The target was a YaeQ family protein from Desulfovibrionaceae.

Target sequence: MKYTCTITRHSSRGTLRGKTVLRAAPGEVSWHIALKILGYILFMPHTPRIEENVGWHFKPDLAAYAPDGGVSLWVDCGNIAVRKISRVAAWLPAAAEFHILRRTVRDASLLCASARAVRRPERVHITAFDNGFVHTLADMLDATNRMEAVLDNHRLALTVTCRSGTATLHSALHRLTPASGNPARPRS

Starting minibinder: MTPKEKLDKLLSKAHSELWKKVDEIIKKSGGKKASLINKEGKKEFAKLLEEYLEAKKEIEKSQ

Backbone model:
């Protein structure tokens, strides 16, 4: 299925407008589509591209580039193997951002625990949403969607208009990193 | 303070005031789906957003 999303994003730094088109892969679940749309919204100032081929074996769900042509942003959505986390964190240029989006705080906490032993845990930034938010958004998605987002560093309100109607959703943005608060962590 | 820093501070304050009012809408909305704002709250949110965008435009003009 093809999803067309026209997005207006308001923050304290101004208003951004963009349009993105997503095509679901065979067997791709709707909450994964929702996470990719949320990644586009959250990182809109980077002008990210969904499912961008960055010329490497591992592939991001979203990527953006610095003016020098190097990857400046890598976003993965949903499940991600710990080996991929370690490889991406090592591969990215030093200034690049690496983010992972999870549906819930529980999912993010489990990933955080699994990723504590990766090589560069300080590079890994995980964002989660309130329970049910991603699934509620996913259930609304249609072929054509207009979205108006208001966000700051801590929360998001999202109005979605599609053929079935208009709804307004909200979520906190829960941020975790596997590098934080572990004095007993093995040195590698 | 530079003119840009003053503008950013004014816009940040307006954005913070918006979120204070949105928090009240969320508290009143309560319902089966915690992420979803109810019909009355949705109307109030749309009005608040319109007011915020107008305030932002006036701040930008004055700078």
């Amino acid at each position: 299925m093809k999803y067309t999303c026209t997005i207006t994003r308001h923050s304290s730094r101004g208003t951004l407008r963009g349009k993105t088109v997503l095509r679901a892969a065979p067997g791709e679940v709707s909450w994964h589509i929702a996470l990719k749309i949320l990644g586009y919204i959250l990182f809109m100032p980077h002008t990210p591209r969904i499912e961008e081929n960055v010329g490497w074996h591992f592939k991001p769900d979203l990527a953006a580039y610095a003016p020098d042509g190097g990857v400046s942003l890598w976003v993965d959505c949903g499940n991600i193997a710990v080996r991929k986390i370690s490889r991406v964190a090592a591969w990215l240029p030093a200034a690049a951002e690496f983010h992972i989006l999870r549906r819930t705080v529980r999912d993010a906490s489990l990933l955080c625990a699994s990723a504590r032993a990766v090589r560069r845990p300080e590079r890994v930034h995980i964002t989660a949403f309130d329970n049910g938010f991603v699934h509620t958004l996913a259930d609304m998605l249609d072929a054509t969607n207009r979205m108006e987002a208001v966000l700051d560093n801590h929360r998001l309100a999202l109005t979605v208009t599609c053929r079935s109607g208009t709804a307004t959703l909200h979520s906190a943005l829960h941020r975790l990193t596997p590098a934080s608060g572990n004095p007993a962590r093995p040195r590698s | 303070m530079t003119p840009k820093e003053k503008l950013d501070k004014l816009l940040s304050k307006a954005h913070s005031e918006l979120w204070k009012k949105v928090d009240e809408i969320i508290k009143k909305s309560g319902g089966k789906k915690a992420s979803l704002i109810n019909k009355e709250g949705k109307k109030e949110f749309a009005k608040l957003l319109e007011e915020y965008l107008e305030a932002k435009k006036e701040i930008e003009k004055s700078q």

All structures and binding effects described here were computed, and none was measured.

## Mutant 1

K56→Q was predicted to leave binding about the same. In the binder's second helix, glutamine kept the hydrogen bond that lysine had made to target T15, suggesting that this contact did not need a positive charge. The starting design remained the running best.

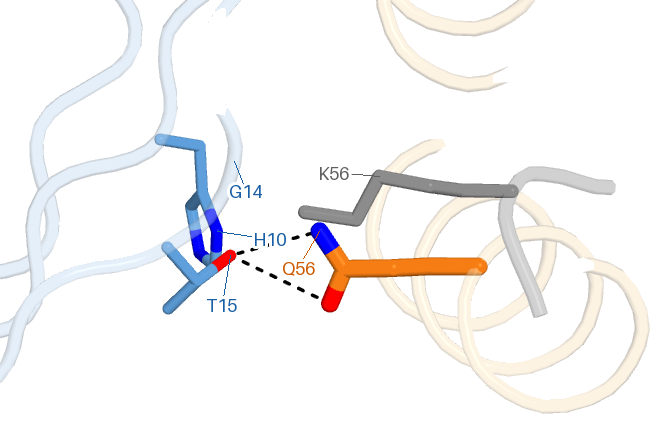
K56→Q near target H10, G14 and T15, with the old side chain gray, the new one orange and target residues blue. The close-ups each come from a single predicted structure, whose polar contacts are dashed; a bond that most other predictions lack is treated as absent in the text.

## Mutant 2

H15→K was predicted to weaken binding greatly. In the binder's first helix, histidine had rested against target S11 and S12 and hydrogen-bonded to the backbone of L151. Lysine gave no reliable bound structure, perhaps because a flexible chain could not reproduce the ring's combination of packing and directional bonding.

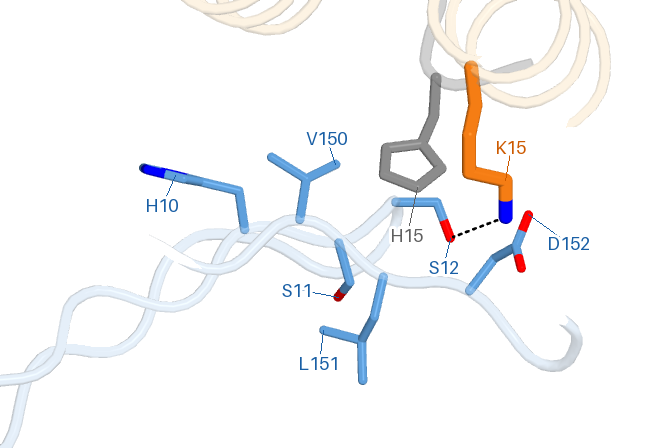
H15→K beside target S11, S12, L151 and D152.

## Mutant 3

S12→D, in the binder's first helix, was predicted to strengthen binding greatly. The serine had only grazed the target's own S12, whereas aspartate hydrogen-bonded to it and formed a salt bridge with target R13. One turn away, binder D8 also gained packing and a salt bridge with R13, although binder K56 lost its bond to target T15. An acidic helix face apparently suited this arginine-bearing loop, and the mutant became the running best.

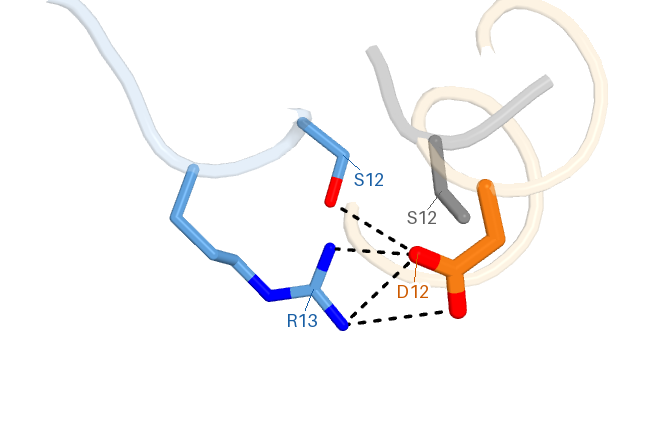
Binder S12→D facing target S12 and R13.

## Mutant 4

With F45→L + L49→H, predicted binding weakened sharply. In the second helix, F45 had covered target A157 and T168, while L49 lay against target H10, E148 and V150. The mutant could not be placed with confidence. Shrinking one side chain and making the other more polar may have spoiled the fit against the target's strands, but the two effects could not be separated.

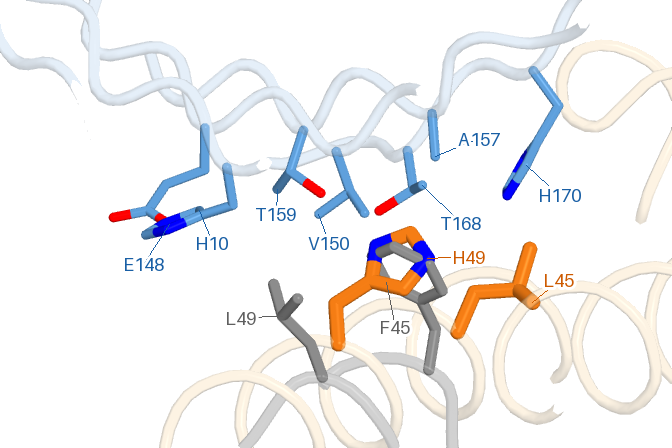
F45→L + L49→H over target H10, E148, V150, A157 and T168.

## Mutant 5

W19→Q + K56→L was predicted to weaken binding severely, and no dependable complex emerged. The first-helix tryptophan had spanned target V150, R155, L156 and A157, and in the running best K56 hydrogen-bonded to the backbone of target S11. Glutamine offers far less nonpolar surface and leucine's side chain cannot donate a hydrogen bond, so either change could have contributed.

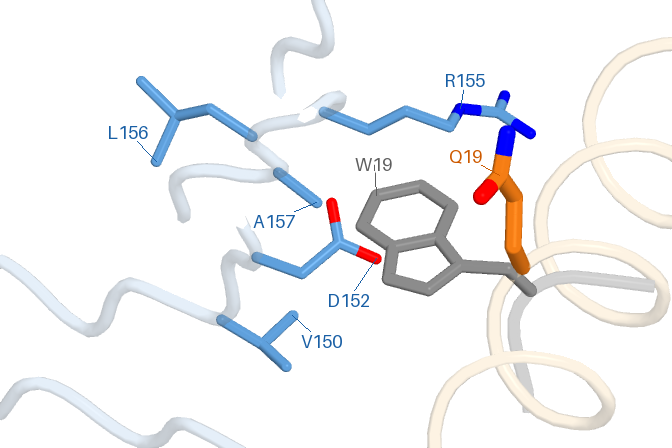
W19→Q laid onto the earlier design's pose, near target V150, R155, L156 and A157.

## Mutant 6

K33→S, in the loop between the binder's helices, brought a large predicted weakening of binding. Lysine had made no lasting target contact, and serine gained a hydrogen bond to target D130. Elsewhere, however, binder D12 lost its salt bridge to target R13, and binder D8 and L11 lost their packing on target R13 and S12, respectively. The new bond may have shifted the binder at the first helix's expense.

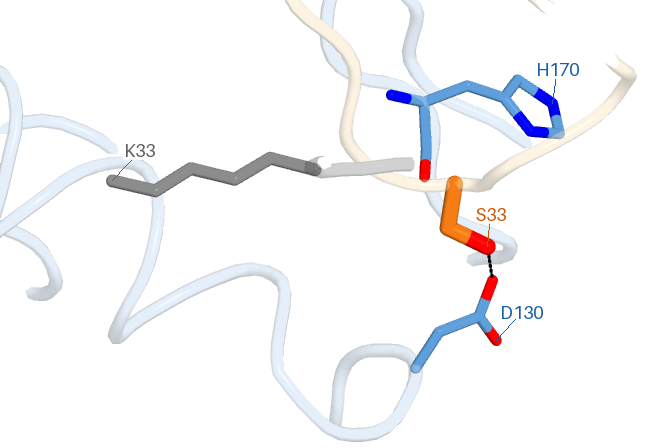
K33→S near target D130 and H170, with the old binder laid onto the new pose.

## Mutant 7

For D23→N + K56→D, the prediction was much weaker binding, with no trustworthy placement. Asparagine removed the charge behind the first helix's salt bridge to target R155. Aspartate could not replace K56 as a hydrogen-bond donor to the backbone of target S11. Both were plausible costs, though neither was isolated.

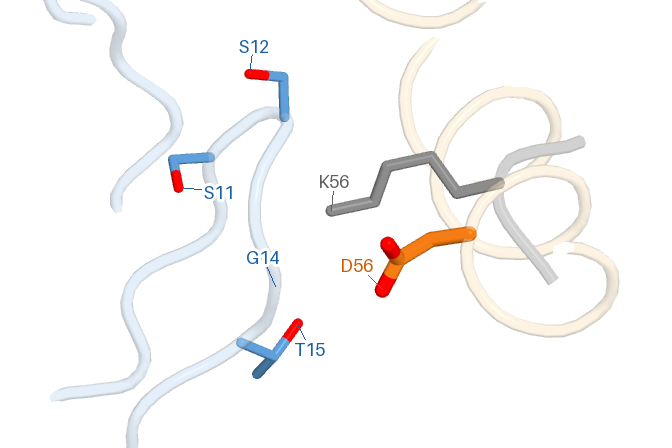
K56→D laid onto the earlier design's pose, beside target S11, S12, G14 and T15.

## Mutant 8

A34→G made essentially no difference to predicted binding and was not kept. The backbone of this loop alanine had hydrogen-bonded to target H170, which glycine only brushed. Neither that bond nor the methyl group seemed essential.

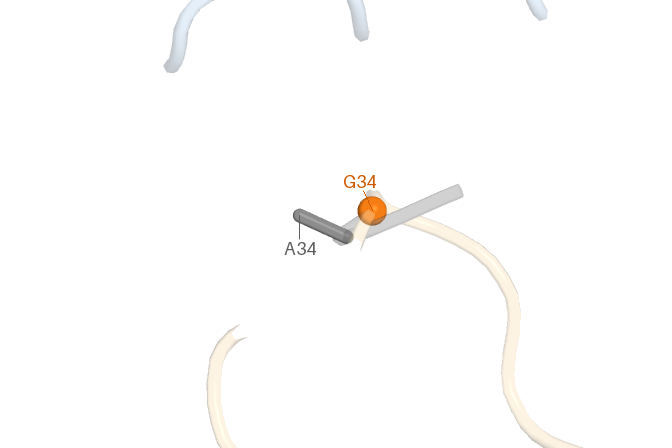
A34→G, with no target residue near enough to be drawn.

## Mutant 9

I26→Y + F45→I was predicted to weaken binding substantially. I26, in the first helix, had leaned on target H170, and F45 on target A157 and T168, but the mutant's contacts could not be determined. Tyrosine may have been too bulky, or branched isoleucine a poor substitute for a flat ring.

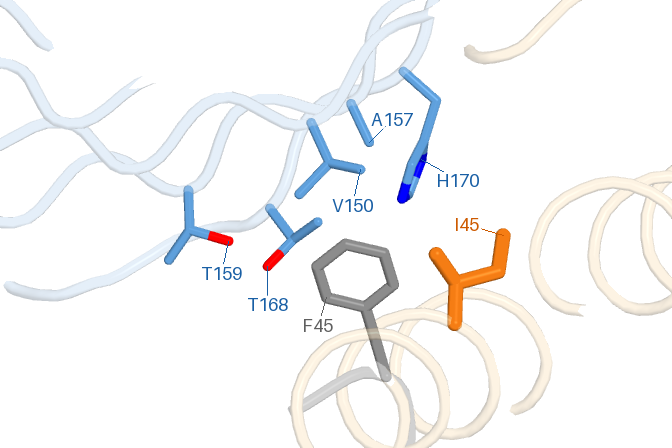
F45→I over target A157, T159 and T168.

## Mutant 10

D12→T + K42→F greatly weakened predicted binding and left the bound arrangement uncertain. Threonine lacked the charge that had paired D12 with target R13. In the second helix, K42 had lain along target A167 and T168 while hydrogen-bonding to the backbone of T166, a bond that phenylalanine's side chain cannot make. Either loss might explain the result.

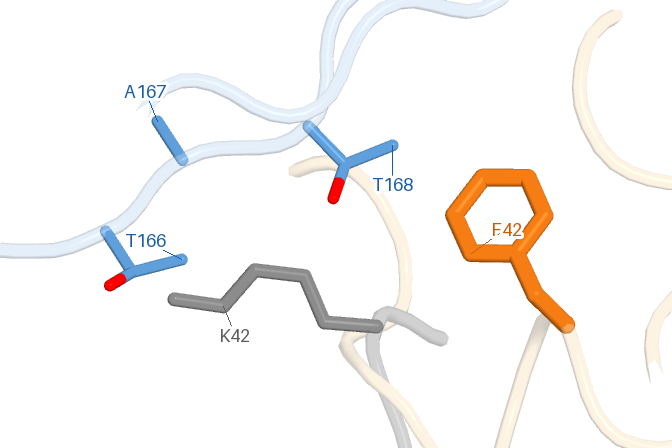
K42→F laid onto the earlier design's pose, next to target T166, A167 and T168.

## Mutant 11

D8→P was predicted to weaken binding. Aspartate had both packed against target R13 and formed a salt bridge with it, while proline scarcely reached it. Binder L11 also lost its packing on target S12, and binder H15 its hydrogen bond to target D152. Besides removing the charge, proline may have distorted the first helix, since it has no backbone NH.

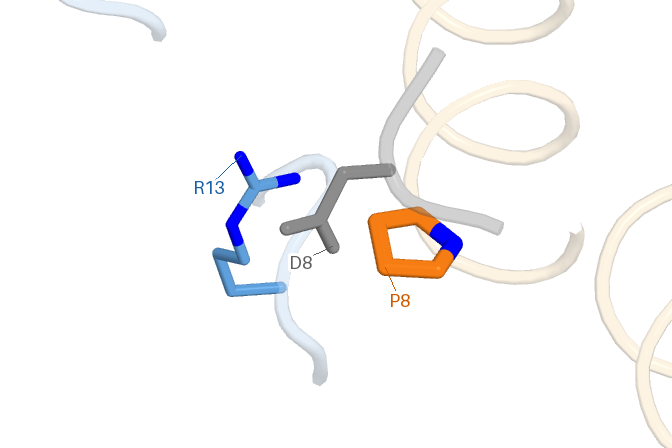
D8→P next to target R13.

## Mutant 12

With W19→F, binding was predicted to weaken considerably. Phenylalanine still met target V150, R155 and A157, and touched L151 in place of L156. However, binder H15 lost its bond to target D152, and binder I37 its packing on target H170. Aromatic character alone appeared insufficient, and tryptophan's larger ring may have helped to seat the surrounding interface.

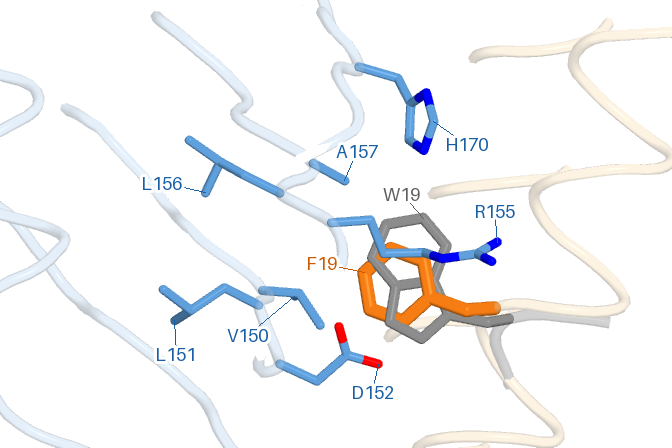
W19→F among target V150, L151, R155, L156 and A157.

## Mutant 13

S16→A + E60→R was predicted to strengthen binding, and both changes joined S12→D in the running best. Neither original residue had held a stable target contact. Arginine reached from the second helix to hydrogen-bond with the backbone of target R13, while binder L11 lost its packing on target S12. Alanine made no lasting contact but might have stabilized the first helix, so the gain could not be assigned to arginine alone.

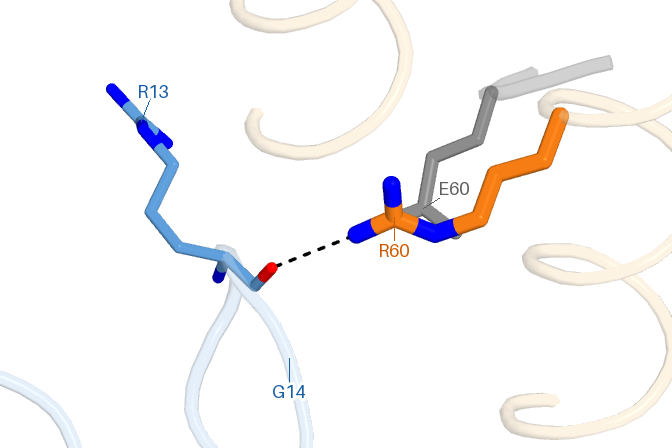
E60→R beside target R13 and G14.

## Mutant 14

L18→F + I37→T weakened predicted binding. In the first helix, phenylalanine settled against target V150, which leucine had hardly touched. In the loop, threonine lost isoleucine's backbone-to-backbone bond with target T168 and its packing on T168 and H170. Binder S35 also lost its hold on target F133 and H170, and binder L36 moved from target L169 to T168. The loop's rearrangement probably outweighed any benefit from the new packing, though either change could have caused it.

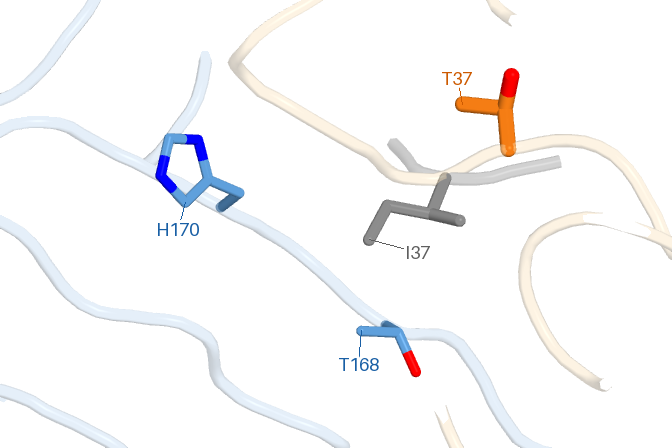
I37→T alongside target T168 and H170.

## Mutant 15

A34→G + I37→L left predicted binding roughly unchanged, so the running best stood. Glycine again gave up the bond to target H170, but binder S35 gained a backbone bond to that residue while leaving target F133. Leucine preserved the backbone pairing with target T168 and the packing on T168 and H170, suggesting that a similarly sized aliphatic residue could do isoleucine's job.

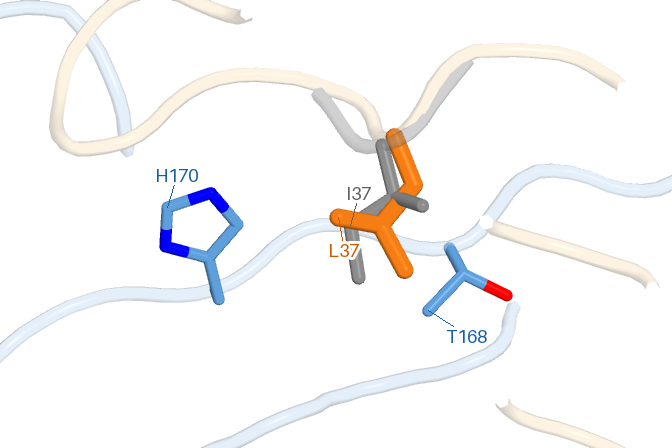
I37→L alongside target T168 and H170.

## Mutant 16

L11→K was predicted to weaken binding greatly. This first-helix leucine had only skimmed target S12, and lysine made similarly marginal contact with target S12 and R13. Yet the hydrogen bonds from binder H15 to target D152 and from binder R60 to the target R13 backbone disappeared. A positive charge here may have repelled R13 or competed with it for the binder's aspartates.

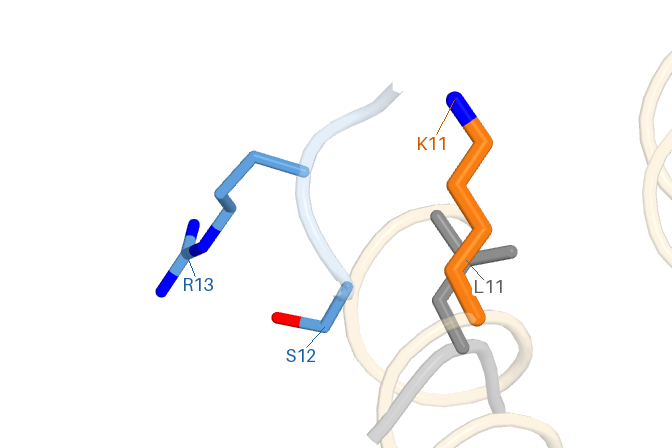
L11→K near target S12 and R13.

## Mutant 17

D12→T + I37→Q led to much weaker predicted binding. Threonine lost the hydrogen bond to target S12 and the salt bridge to R13, and binder D8 let go of R13 too. Glutamine rested on target L169, giving up isoleucine's backbone pairing with T168 and packing on T168 and H170. Binder W19 gained contacts with target L151 and D152, but these apparently could not offset disruption in two separate regions.

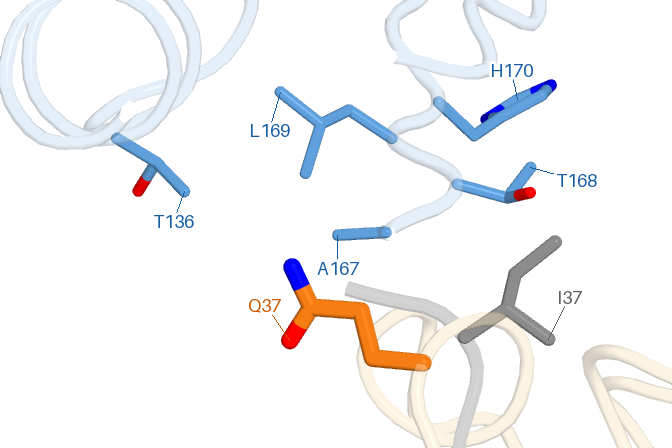
I37→Q near target T168, L169 and H170.

## Mutant 18

F45→H was predicted to weaken binding sharply. Histidine stayed against target T168 but lost target A157, and binder S35 came away from target F133. The smaller, more polar ring probably made a poorer partner for the methyl group of A157.

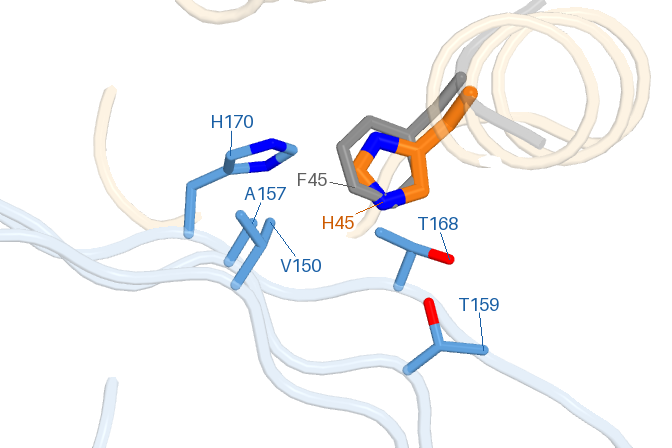
F45→H over target V150, A157, T159 and T168.

## What the predictions favored

The overall best was mutant 13, which carried S12→D + S16→A + E60→R and was predicted to bind far more strongly than the starting design, with a confidently modelled interface.

Final sequence: MTPKEKLDKLLDKAHAELWKKVDEIIKKSGGKKASLINKEGKKEFAKLLEEYLEAKKEIRKSQ

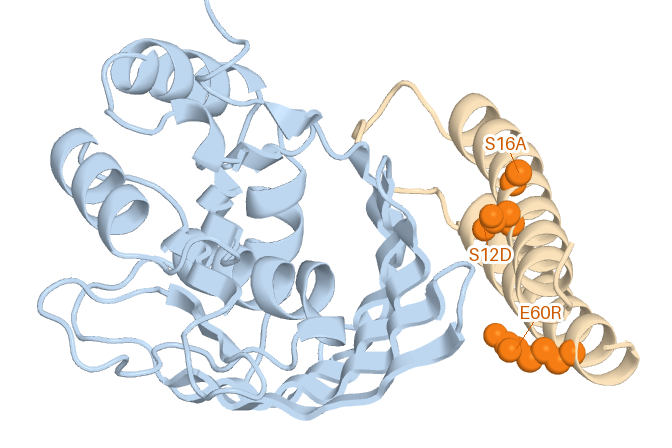
The whole final complex, with the target pale blue, the binder pale orange and side chains that differ from the start as orange spheres.

Against the target's strands, the predictions favored large aromatic side chains, with tryptophan at binder position 19 and phenylalanine at 45. Aliphatic binder residues I26, L49 and L53 extended that packing. The binder's loop paired its backbone with target H170 and T168 through positions 35 and 37, and either isoleucine or leucine suited 37.

Around target S12 and R13, the predictions favored aspartates at binder positions 8 and 12, with histidine at 15 also reaching target D152. Alanine at 16 and arginine at 60 were favored as a pair. Binder D23 supplied a salt bridge and K42 a hydrogen bond, although neither was changed alone, while positions 34 and 56 tolerated glycine and glutamine, respectively.

The predictions argued against smaller or more polar residues at binder positions 19 and 45, lysine at 11 or 15, proline at 8, serine at 33 and, less certainly, polar residues at 37. They also disfavored gaining a local contact at the cost of the salt bridges to target R13 or the loop's backbone pairing.